Researcher: The target is a DUF736 domain-containing protein: MATIGTFTSNGNGFTGTVRTLALNAKAKLVRVENPSDKGPHFRIFAGNVELGAAWQKTAKDTERDYLSVKLDDPSFPAPIYATLIEVEGQEGLQLIWSRPNRD

The starting nanobody is: QWQLVESGGGLVQAGGSLRLSCTASGFDVSSVYMGWYRQTAGNEREWVALIGLFGNTKYADSVKGRFTISRDNAKNTVYLQMNSLKPEDTAVYYCTAQRISYYKSTDGIYWGQGTPVTVSS

Predicted structure:
Amino acid sequence: MATIGTFTSNGNGFTGTVRTLALNAKAKLVRVENPSDKGPHFRIFAGNVELGAAWQKTAKDTERDYLSVKLDDPSFPAPIYATLIEVEGQEGLQLIWSRPNRD
Amino acid sequence: QWQLVESGGGLVQAGGSLRLSCTASGFDVSSVYMGWYRQTAGNEREWVALIGLFGNTKYADSVKGRFTISRDNAKNTVYLQMNSLKPEDTAVYYCTAQRISYYKSTDGIYWGQGTPVTVSS
Repeated sequence: MATIGTFTSNGNGFTGTVRTLALNAKAKLVRVENPSDKGPHFRIFAGNVELGAAWQKTAKDTERDYLSVKLDDPSFPAPIYATLIEVEGQEGLQLIWSRPNRD
Repeated sequence: QWQLVESGGGLVQAGGSLRLSCTASGFDVSSVYMGWYRQTAGNEREWVALIGLFGNTKYADSVKGRFTISRDNAKNTVYLQMNSLKPEDTAVYYCTAQRISYYKSTDGIYWGQGTPVTVSS
């Protein structure tokens, strides 16, 4: 797994960067007002481009809150799934990616 | 250094309402888990409410439906709105900040000075 971004709160949401070999973008998470039961809690933008969405989760063994993040764009060969979470000893929130276990 | 300054405590009649405020310095309230504890005389501090990094809230069973935690990131302030107050809510209320959401241990919690709340019958 790898850290592919860092984010900080800016009042109404979060701002940060997403950085991989193919992607280097400033991004923001904008809170969704009145989300549906299964809908995202945040939408993710790079400038005016909607890059993805995030769902709030709580880890049952640690009771830690995190965001489950999906980034998807027509230029991606597959969606990028990552976790946005606080990591002890690191400032801000870390966007952590791991390769899916399928295949 | 992290600092937490509570205000808004006082004397109120049963059935009344109070709003506690907690202003933080040295960190952003949205970057950590903010919460409230309370302590009655002769007892351990009791967890009351928590607001998570992403805005989700959690409450002790004894206050659910009556208390609401919220935050104003622009003012770097967390609030506890206490409605339908009962004499059993009489306590010193402490604002807290912590890096993890685990509320069953007080290790690693930063505490405010406390603000007393008295609910008279």

Modeller: All structures and binding outcomes here are computer predictions, not measurements.

Researcher: Numbering sequentially along each chain, the first trial changes the binder's Ser30 to Arg and Tyr33 to Phe in CDR1, and Gly52 to Leu and Phe54 to Arg in CDR2. What happens?

Modeller: Predicted binding is reduced. Neither design has a reliable placement on the target, so contacts cannot explain why. The starting design remains the current lead.

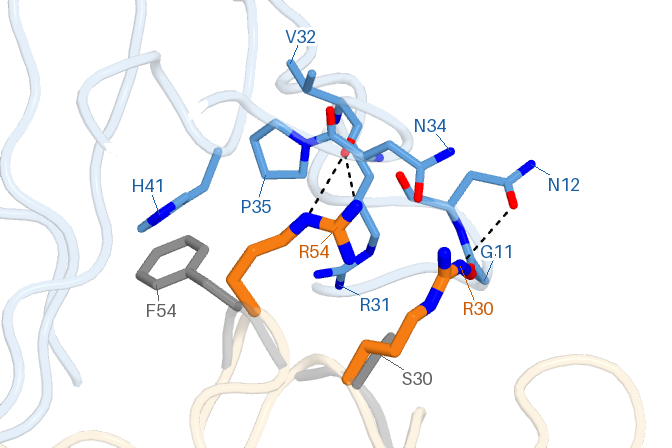
Phe54 to Arg and Ser30 to Arg near target Gly11 and Arg31, with the old binder overlaid on the new pose (old side chains gray, new orange, target residues blue). These views use one predicted model apiece and draw its polar contacts as dashes; the text follows the consensus of the predictions, so the two can differ.

Researcher: What about Arg99 to Tyr alone, in CDR3?

Modeller: It is expected to hurt. An aromatic ring replaces a positive charge, but the binder's position stays too uncertain to say what either touches.

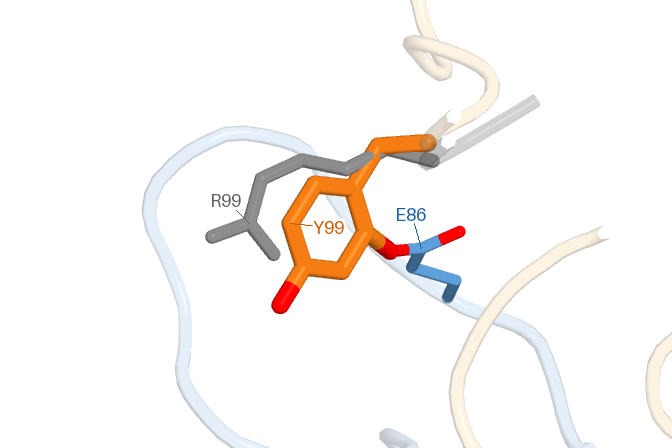
Arg99 to Tyr, shown with target Glu86.

Researcher: And Tyr33 to Pro, Phe54 to Thr, Asn56 to His and Tyr102 to Val, across all three loops?

Modeller: That variant is a poorer predicted binder. It loses three aromatic side chains, but without a dependable complex I cannot tie the result to an interaction.

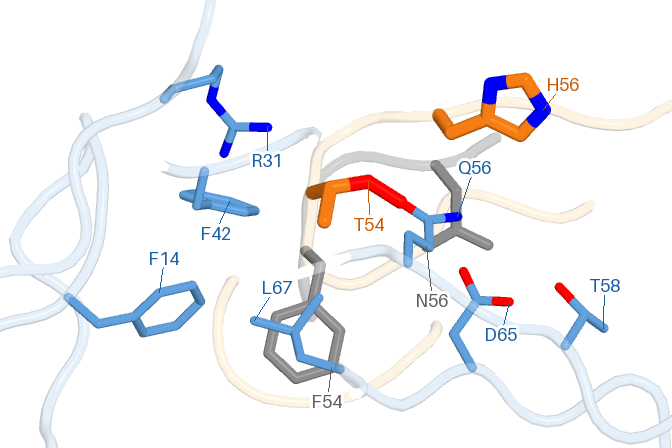
Phe54 to Thr and Asn56 to His, with target Phe14, Thr58 and Asp65.

Researcher: How do Gly52 to Leu, Phe54 to Trp, Gly55 to Asp and Tyr102 to Pro fare?

Modeller: Together they are predicted to be deleterious. Removing glycines and adding proline restricts a backbone, though the docking is too doubtful to show whether that matters here.

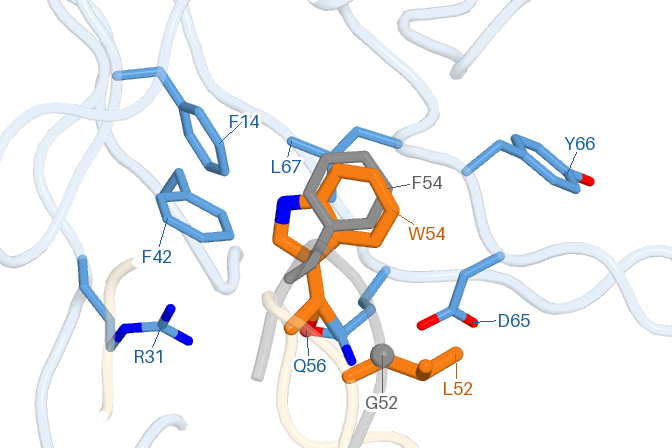
Phe54 to Trp and Gly52 to Leu, with target Phe14, Asp65 and Leu67.

Researcher: Next come Tyr33 to His, Phe54 to Asp, Ser101 to Gly and Tyr102 to Trp.

Modeller: These are predicted to weaken binding. No trustworthy arrangement emerges, and their separate effects are unknown.

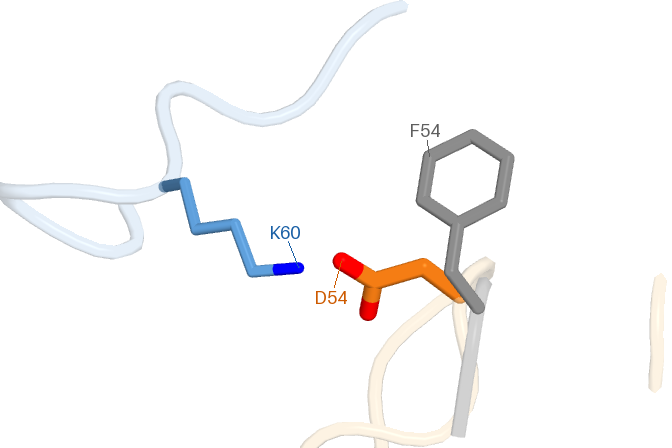
Phe54 to Asp and target Lys60, with the old binder overlaid on the new pose.

Researcher: What of Tyr33 to Gln, Phe54 to Tyr, Gly55 to Trp and Arg99 to Lys?

Modeller: Predicted binding is again reduced. CDR2 gains bulk, but how it meets the target remains unresolved.

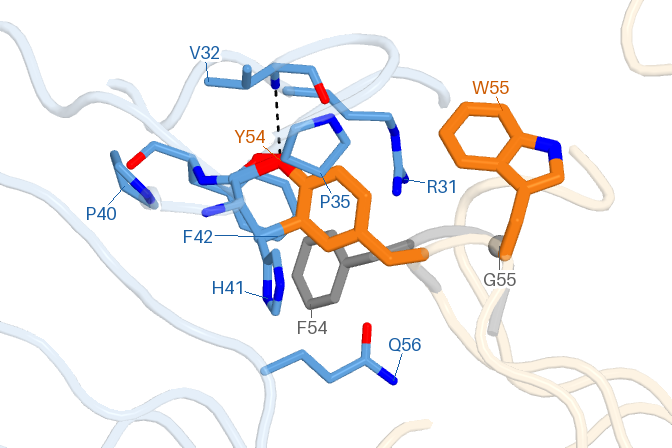
Phe54 to Tyr and Gly55 to Trp near target Arg31 and Phe42, with the old binder overlaid on the new pose.

Researcher: And Ser30 to Gly, Lys58 to Glu, Ser101 to Arg and Tyr103 to Phe?

Modeller: The combination is expected to hurt, with no reliable contacts to explain it. The starting design is still the current lead.

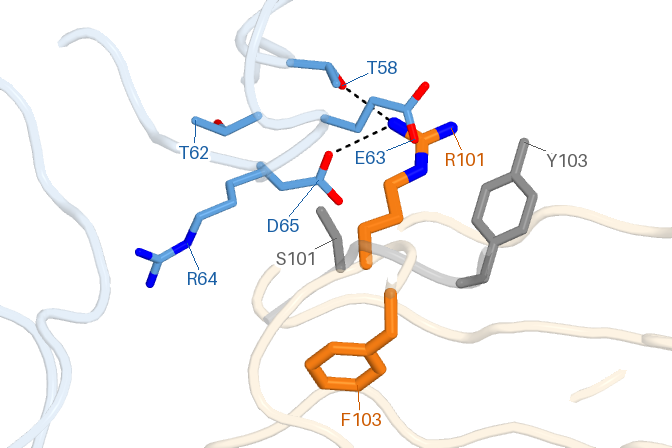
Ser101 to Arg and Tyr103 to Phe, with target Thr58, Glu63 and Arg64.

Researcher: What does Ile100 to Gly do in CDR3?

Modeller: Predicted binding is improved, and this becomes the current lead. The binder now takes a credible position, although its Gly100 only grazes target Glu86. The benefit may therefore be indirect: removing a bulky, branched side chain could let the loop settle against the target.

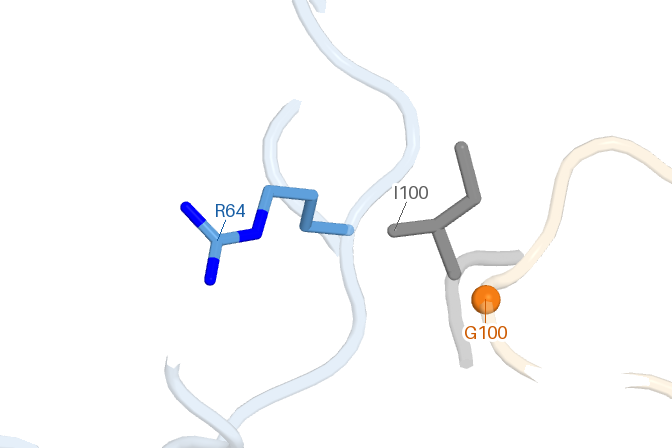
Ile100 to Gly, shown with target Arg64.

Researcher: On that background, what about Lys58 to His in CDR2?

Modeller: It is predicted to strengthen binding greatly, and is carried forward. Binder Lys58 forms a salt bridge with target Asp65 and a hydrogen bond to the backbone of target Glu63. Histidine instead hydrogen-bonds to Asp65 and rests against both it and target Thr58. A compact polar ring seems to suit these strand residues better than a long, flexible charged chain, because it offers packing and hydrogen bonding together.

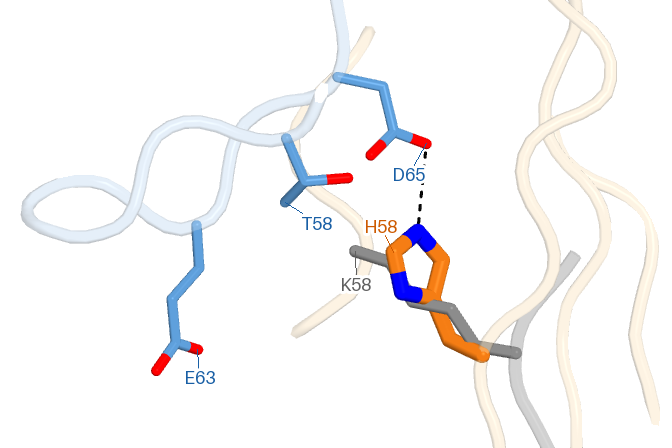
Lys58 to His, with target Thr58, Glu63 and Asp65.

Researcher: How about Tyr33 to Arg in CDR1?

Modeller: That is predicted to be neutral, so it is not kept. The tyrosine only brushes target Asp65, and arginine finds no lasting partner. Apparently little is lost or gained, despite the nearby negative charge.

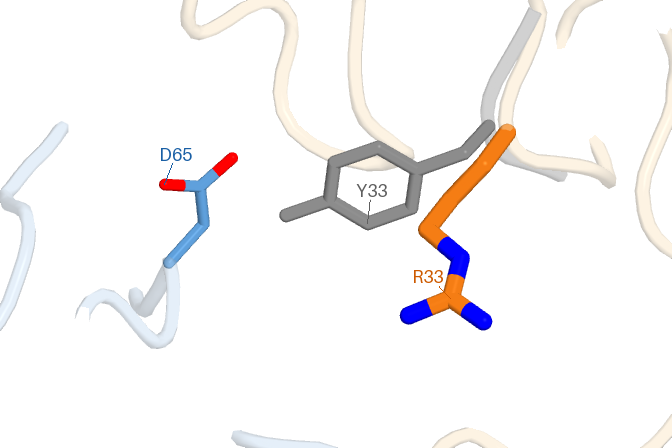
Tyr33 to Arg, shown with target Asp65.

Researcher: And the binder's His58 to Thr?

Modeller: This makes a far poorer predicted binder, so histidine stays. The ring that lies against target Thr58 and Asp65 is gone, and the binder can no longer be placed reliably. Threonine can hydrogen-bond too, but may be too short to reach Asp65 as both lysine and histidine do.

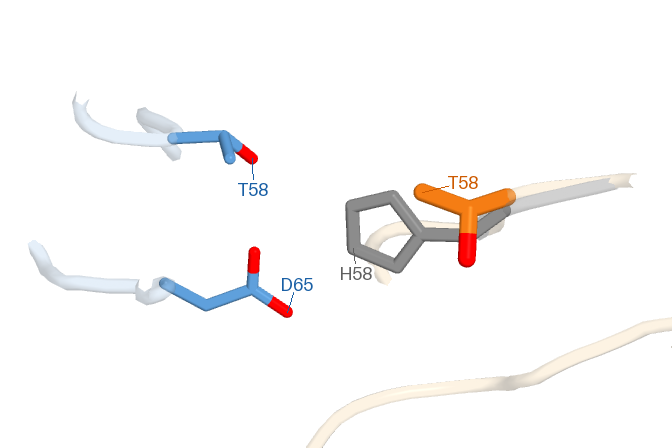
His58 to Thr near target Thr58 and Asp65, with the variant overlaid on the earlier pose.

Researcher: What happens with Tyr102 to Arg in CDR3?

Modeller: Predicted binding is essentially unchanged, and the current lead stands. A glancing contact with target Glu63 becomes a salt bridge. Pairing charges means giving up some of their interactions with water, which may cancel the gain.

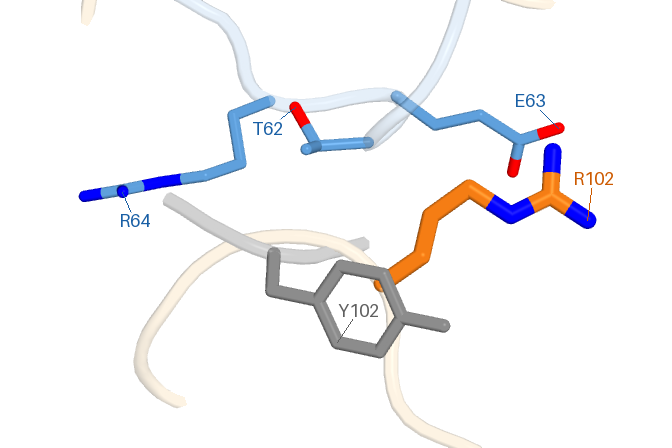
Tyr102 to Arg, with target Thr62, Glu63 and Arg64.

Researcher: And Gly100 to Ser?

Modeller: It is predicted to be neutral, and glycine is retained. Both residues make only faint contact with target Glu86. This suggests that small size matters more here than glycine's special flexibility.

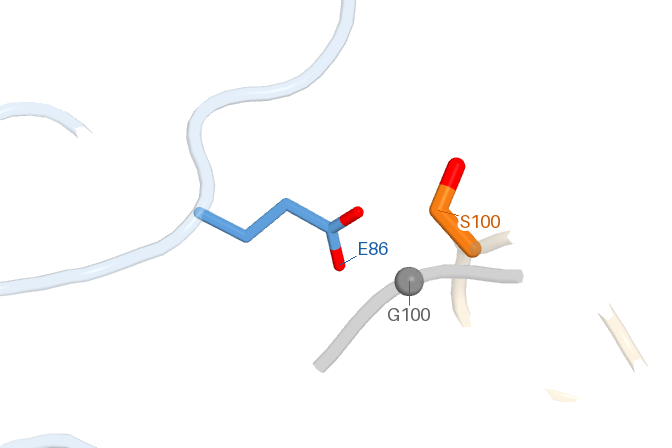
Gly100 to Ser, shown with target Glu86.

Researcher: What about Tyr102 to Leu?

Modeller: It is expected neither to help nor to hurt, and is not adopted. The light touch on target Glu63 disappears, while elsewhere binder Asn73 comes to rest against target Gly11. With tyrosine, arginine and leucine faring alike, position 102 seems tolerant in this background.

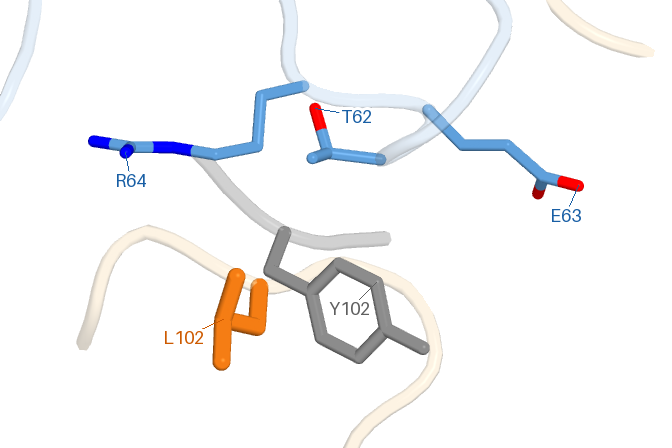
Tyr102 to Leu, with target Thr62, Glu63 and Arg64.

Researcher: How does Gly52 to Tyr fare in CDR2?

Modeller: Predicted binding is sharply reduced, so glycine stays. It only skims target Asp65, yet with tyrosine the complex becomes uncertain. There may be no room for a large ring, so a residue with little contact can still matter.

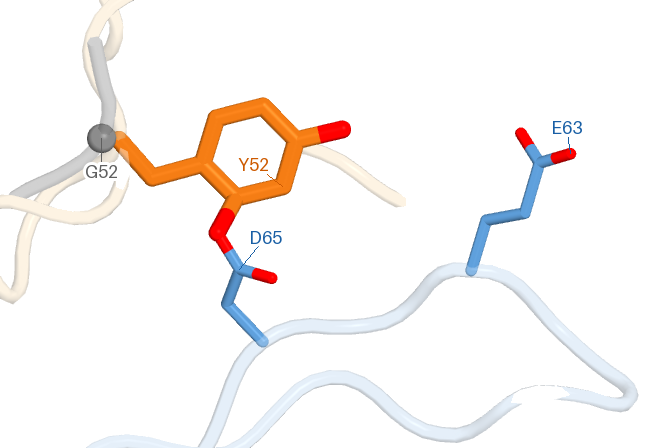
Gly52 to Tyr, with target Glu63 and Asp65.

Researcher: And Asn56 to Phe, in the same loop?

Modeller: That is predicted to be strongly deleterious, and is dropped. Binder Asn56 hydrogen-bonds to target Thr58 and the backbone of target Lys57, while nestling against Asp65. The variant has no dependable placement. Phenylalanine's side chain cannot make those bonds, and its bulk probably fits this polar patch badly.

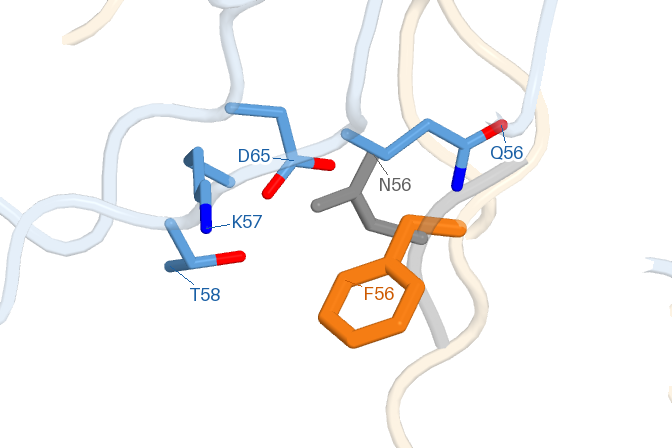
Asn56 to Phe, with target Gln56, Lys57, Thr58 and Asp65.

Researcher: What comes of Tyr33 to His in CDR1, with Gln98 to Arg, Tyr102 to Arg and Lys104 to Arg in CDR3?

Modeller: The set is expected to help, and all four enter the current lead. Binder position 33 trades its marginal contact with target Asp65 for a hydrogen bond to Glu86. Arg98, like the glutamine, has no consistent partner, and Arg104 preserves lysine's salt bridge with target Glu63.

Binder Arg102 replaces a light touch on Glu63 with a hydrogen bond to the backbone of target Thr62, and leans on target Arg64 despite their like charges. Binder Ser101 also gains packing against Arg64, while binder Tyr103 meets target Thr58 and forms a backbone-to-backbone hydrogen bond with Glu63. The new histidine bond and a closer-fitting CDR3 could both contribute, but no single change can take the credit. Tyr102 to Arg alone is predicted to be neutral.

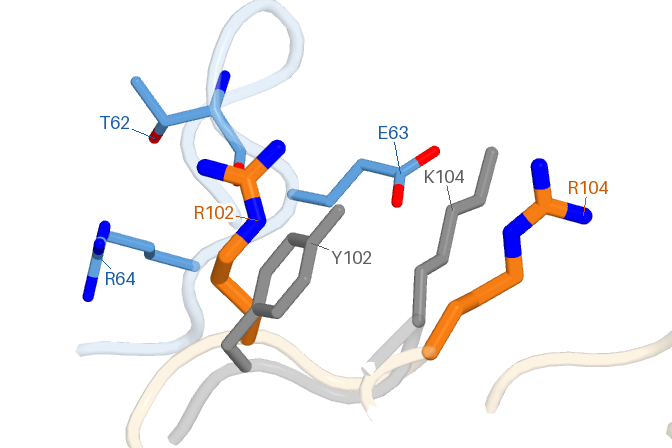
Tyr102 to Arg and Lys104 to Arg, with target Thr62, Glu63 and Arg64.

Researcher: And Ser31 to Asp in CDR1, with Arg99 to Asp, Gly100 to Ile and Arg104 to Tyr in CDR3?

Modeller: They are predicted to weaken binding greatly, and none is kept. Binder Asp31 turns a faint contact with target Ser9 into a hydrogen bond, but binder Ser30 loses its own bonds to Ser9. Asp99 loses arginine's slight contact with target Glu86, which Ile100, like glycine, merely grazes. Tyr104 gives up the salt bridge with target Glu63, and binder Ser101 loses its hydrogen bond to target Arg64. Those losses and renewed bulk at position 100 are plausible causes, but this trial cannot separate them.

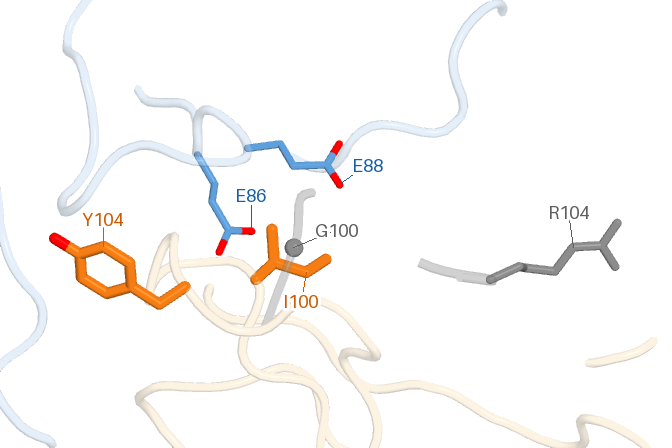
Arg104 to Tyr and Gly100 to Ile near target Glu86 and Glu88, with the old binder overlaid on the new pose.

Researcher: Which design is best overall?

Modeller: The one carrying Tyr33 to His, Lys58 to His, Gln98 to Arg, Ile100 to Gly, Tyr102 to Arg and Lys104 to Arg. It is a far better predicted binder than the start, with moderate confidence in its modelled interface.

Its sequence is: QWQLVESGGGLVQAGGSLRLSCTASGFDVSSVHMGWYRQTAGNEREWVALIGLFGNTHYADSVKGRFTISRDNAKNTVYLQMNSLKPEDTAVYYCTARRGSRYRSTDGIYWGQGTPVTVSS

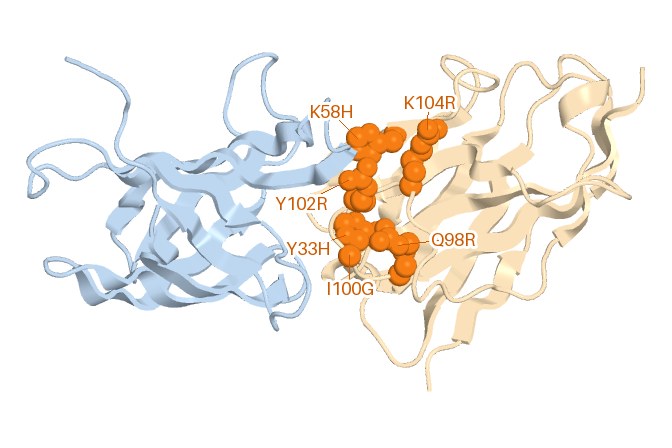
The final complex, with the target pale blue, the binder pale orange and side chains that differ from the start as orange spheres.

Researcher: So what does this target want from a binder?

Modeller: The predictions favor a CDR2 with both polar and hydrophobic contacts. The clearest evidence is for binder Asn56 and His58, which combine hydrogen bonding and packing around target Thr58 and Asp65. Beside them, binder Leu53 and Phe54 cover target Phe14 and Leu93, and Phe54 also reaches Leu67, Leu84 and Ile85. Hydrophobic side chains look suitable there, though no single change tests either position.

In CDR1, the modelled interface uses hydrogen bonds from Ser30 to target Ser9 and from His33 to target Glu86. In CDR3, the predictions favor glycine or serine at 100, with residues 101 to 103 lying along target Thr62 to Arg64, and probably a positive charge at 104 for Glu63.

They disfavor a large ring at binder position 52, a hydrophobic ring at 56, a short side chain like threonine at 58 and branched bulk at 100. An added salt bridge alone need not improve predicted binding.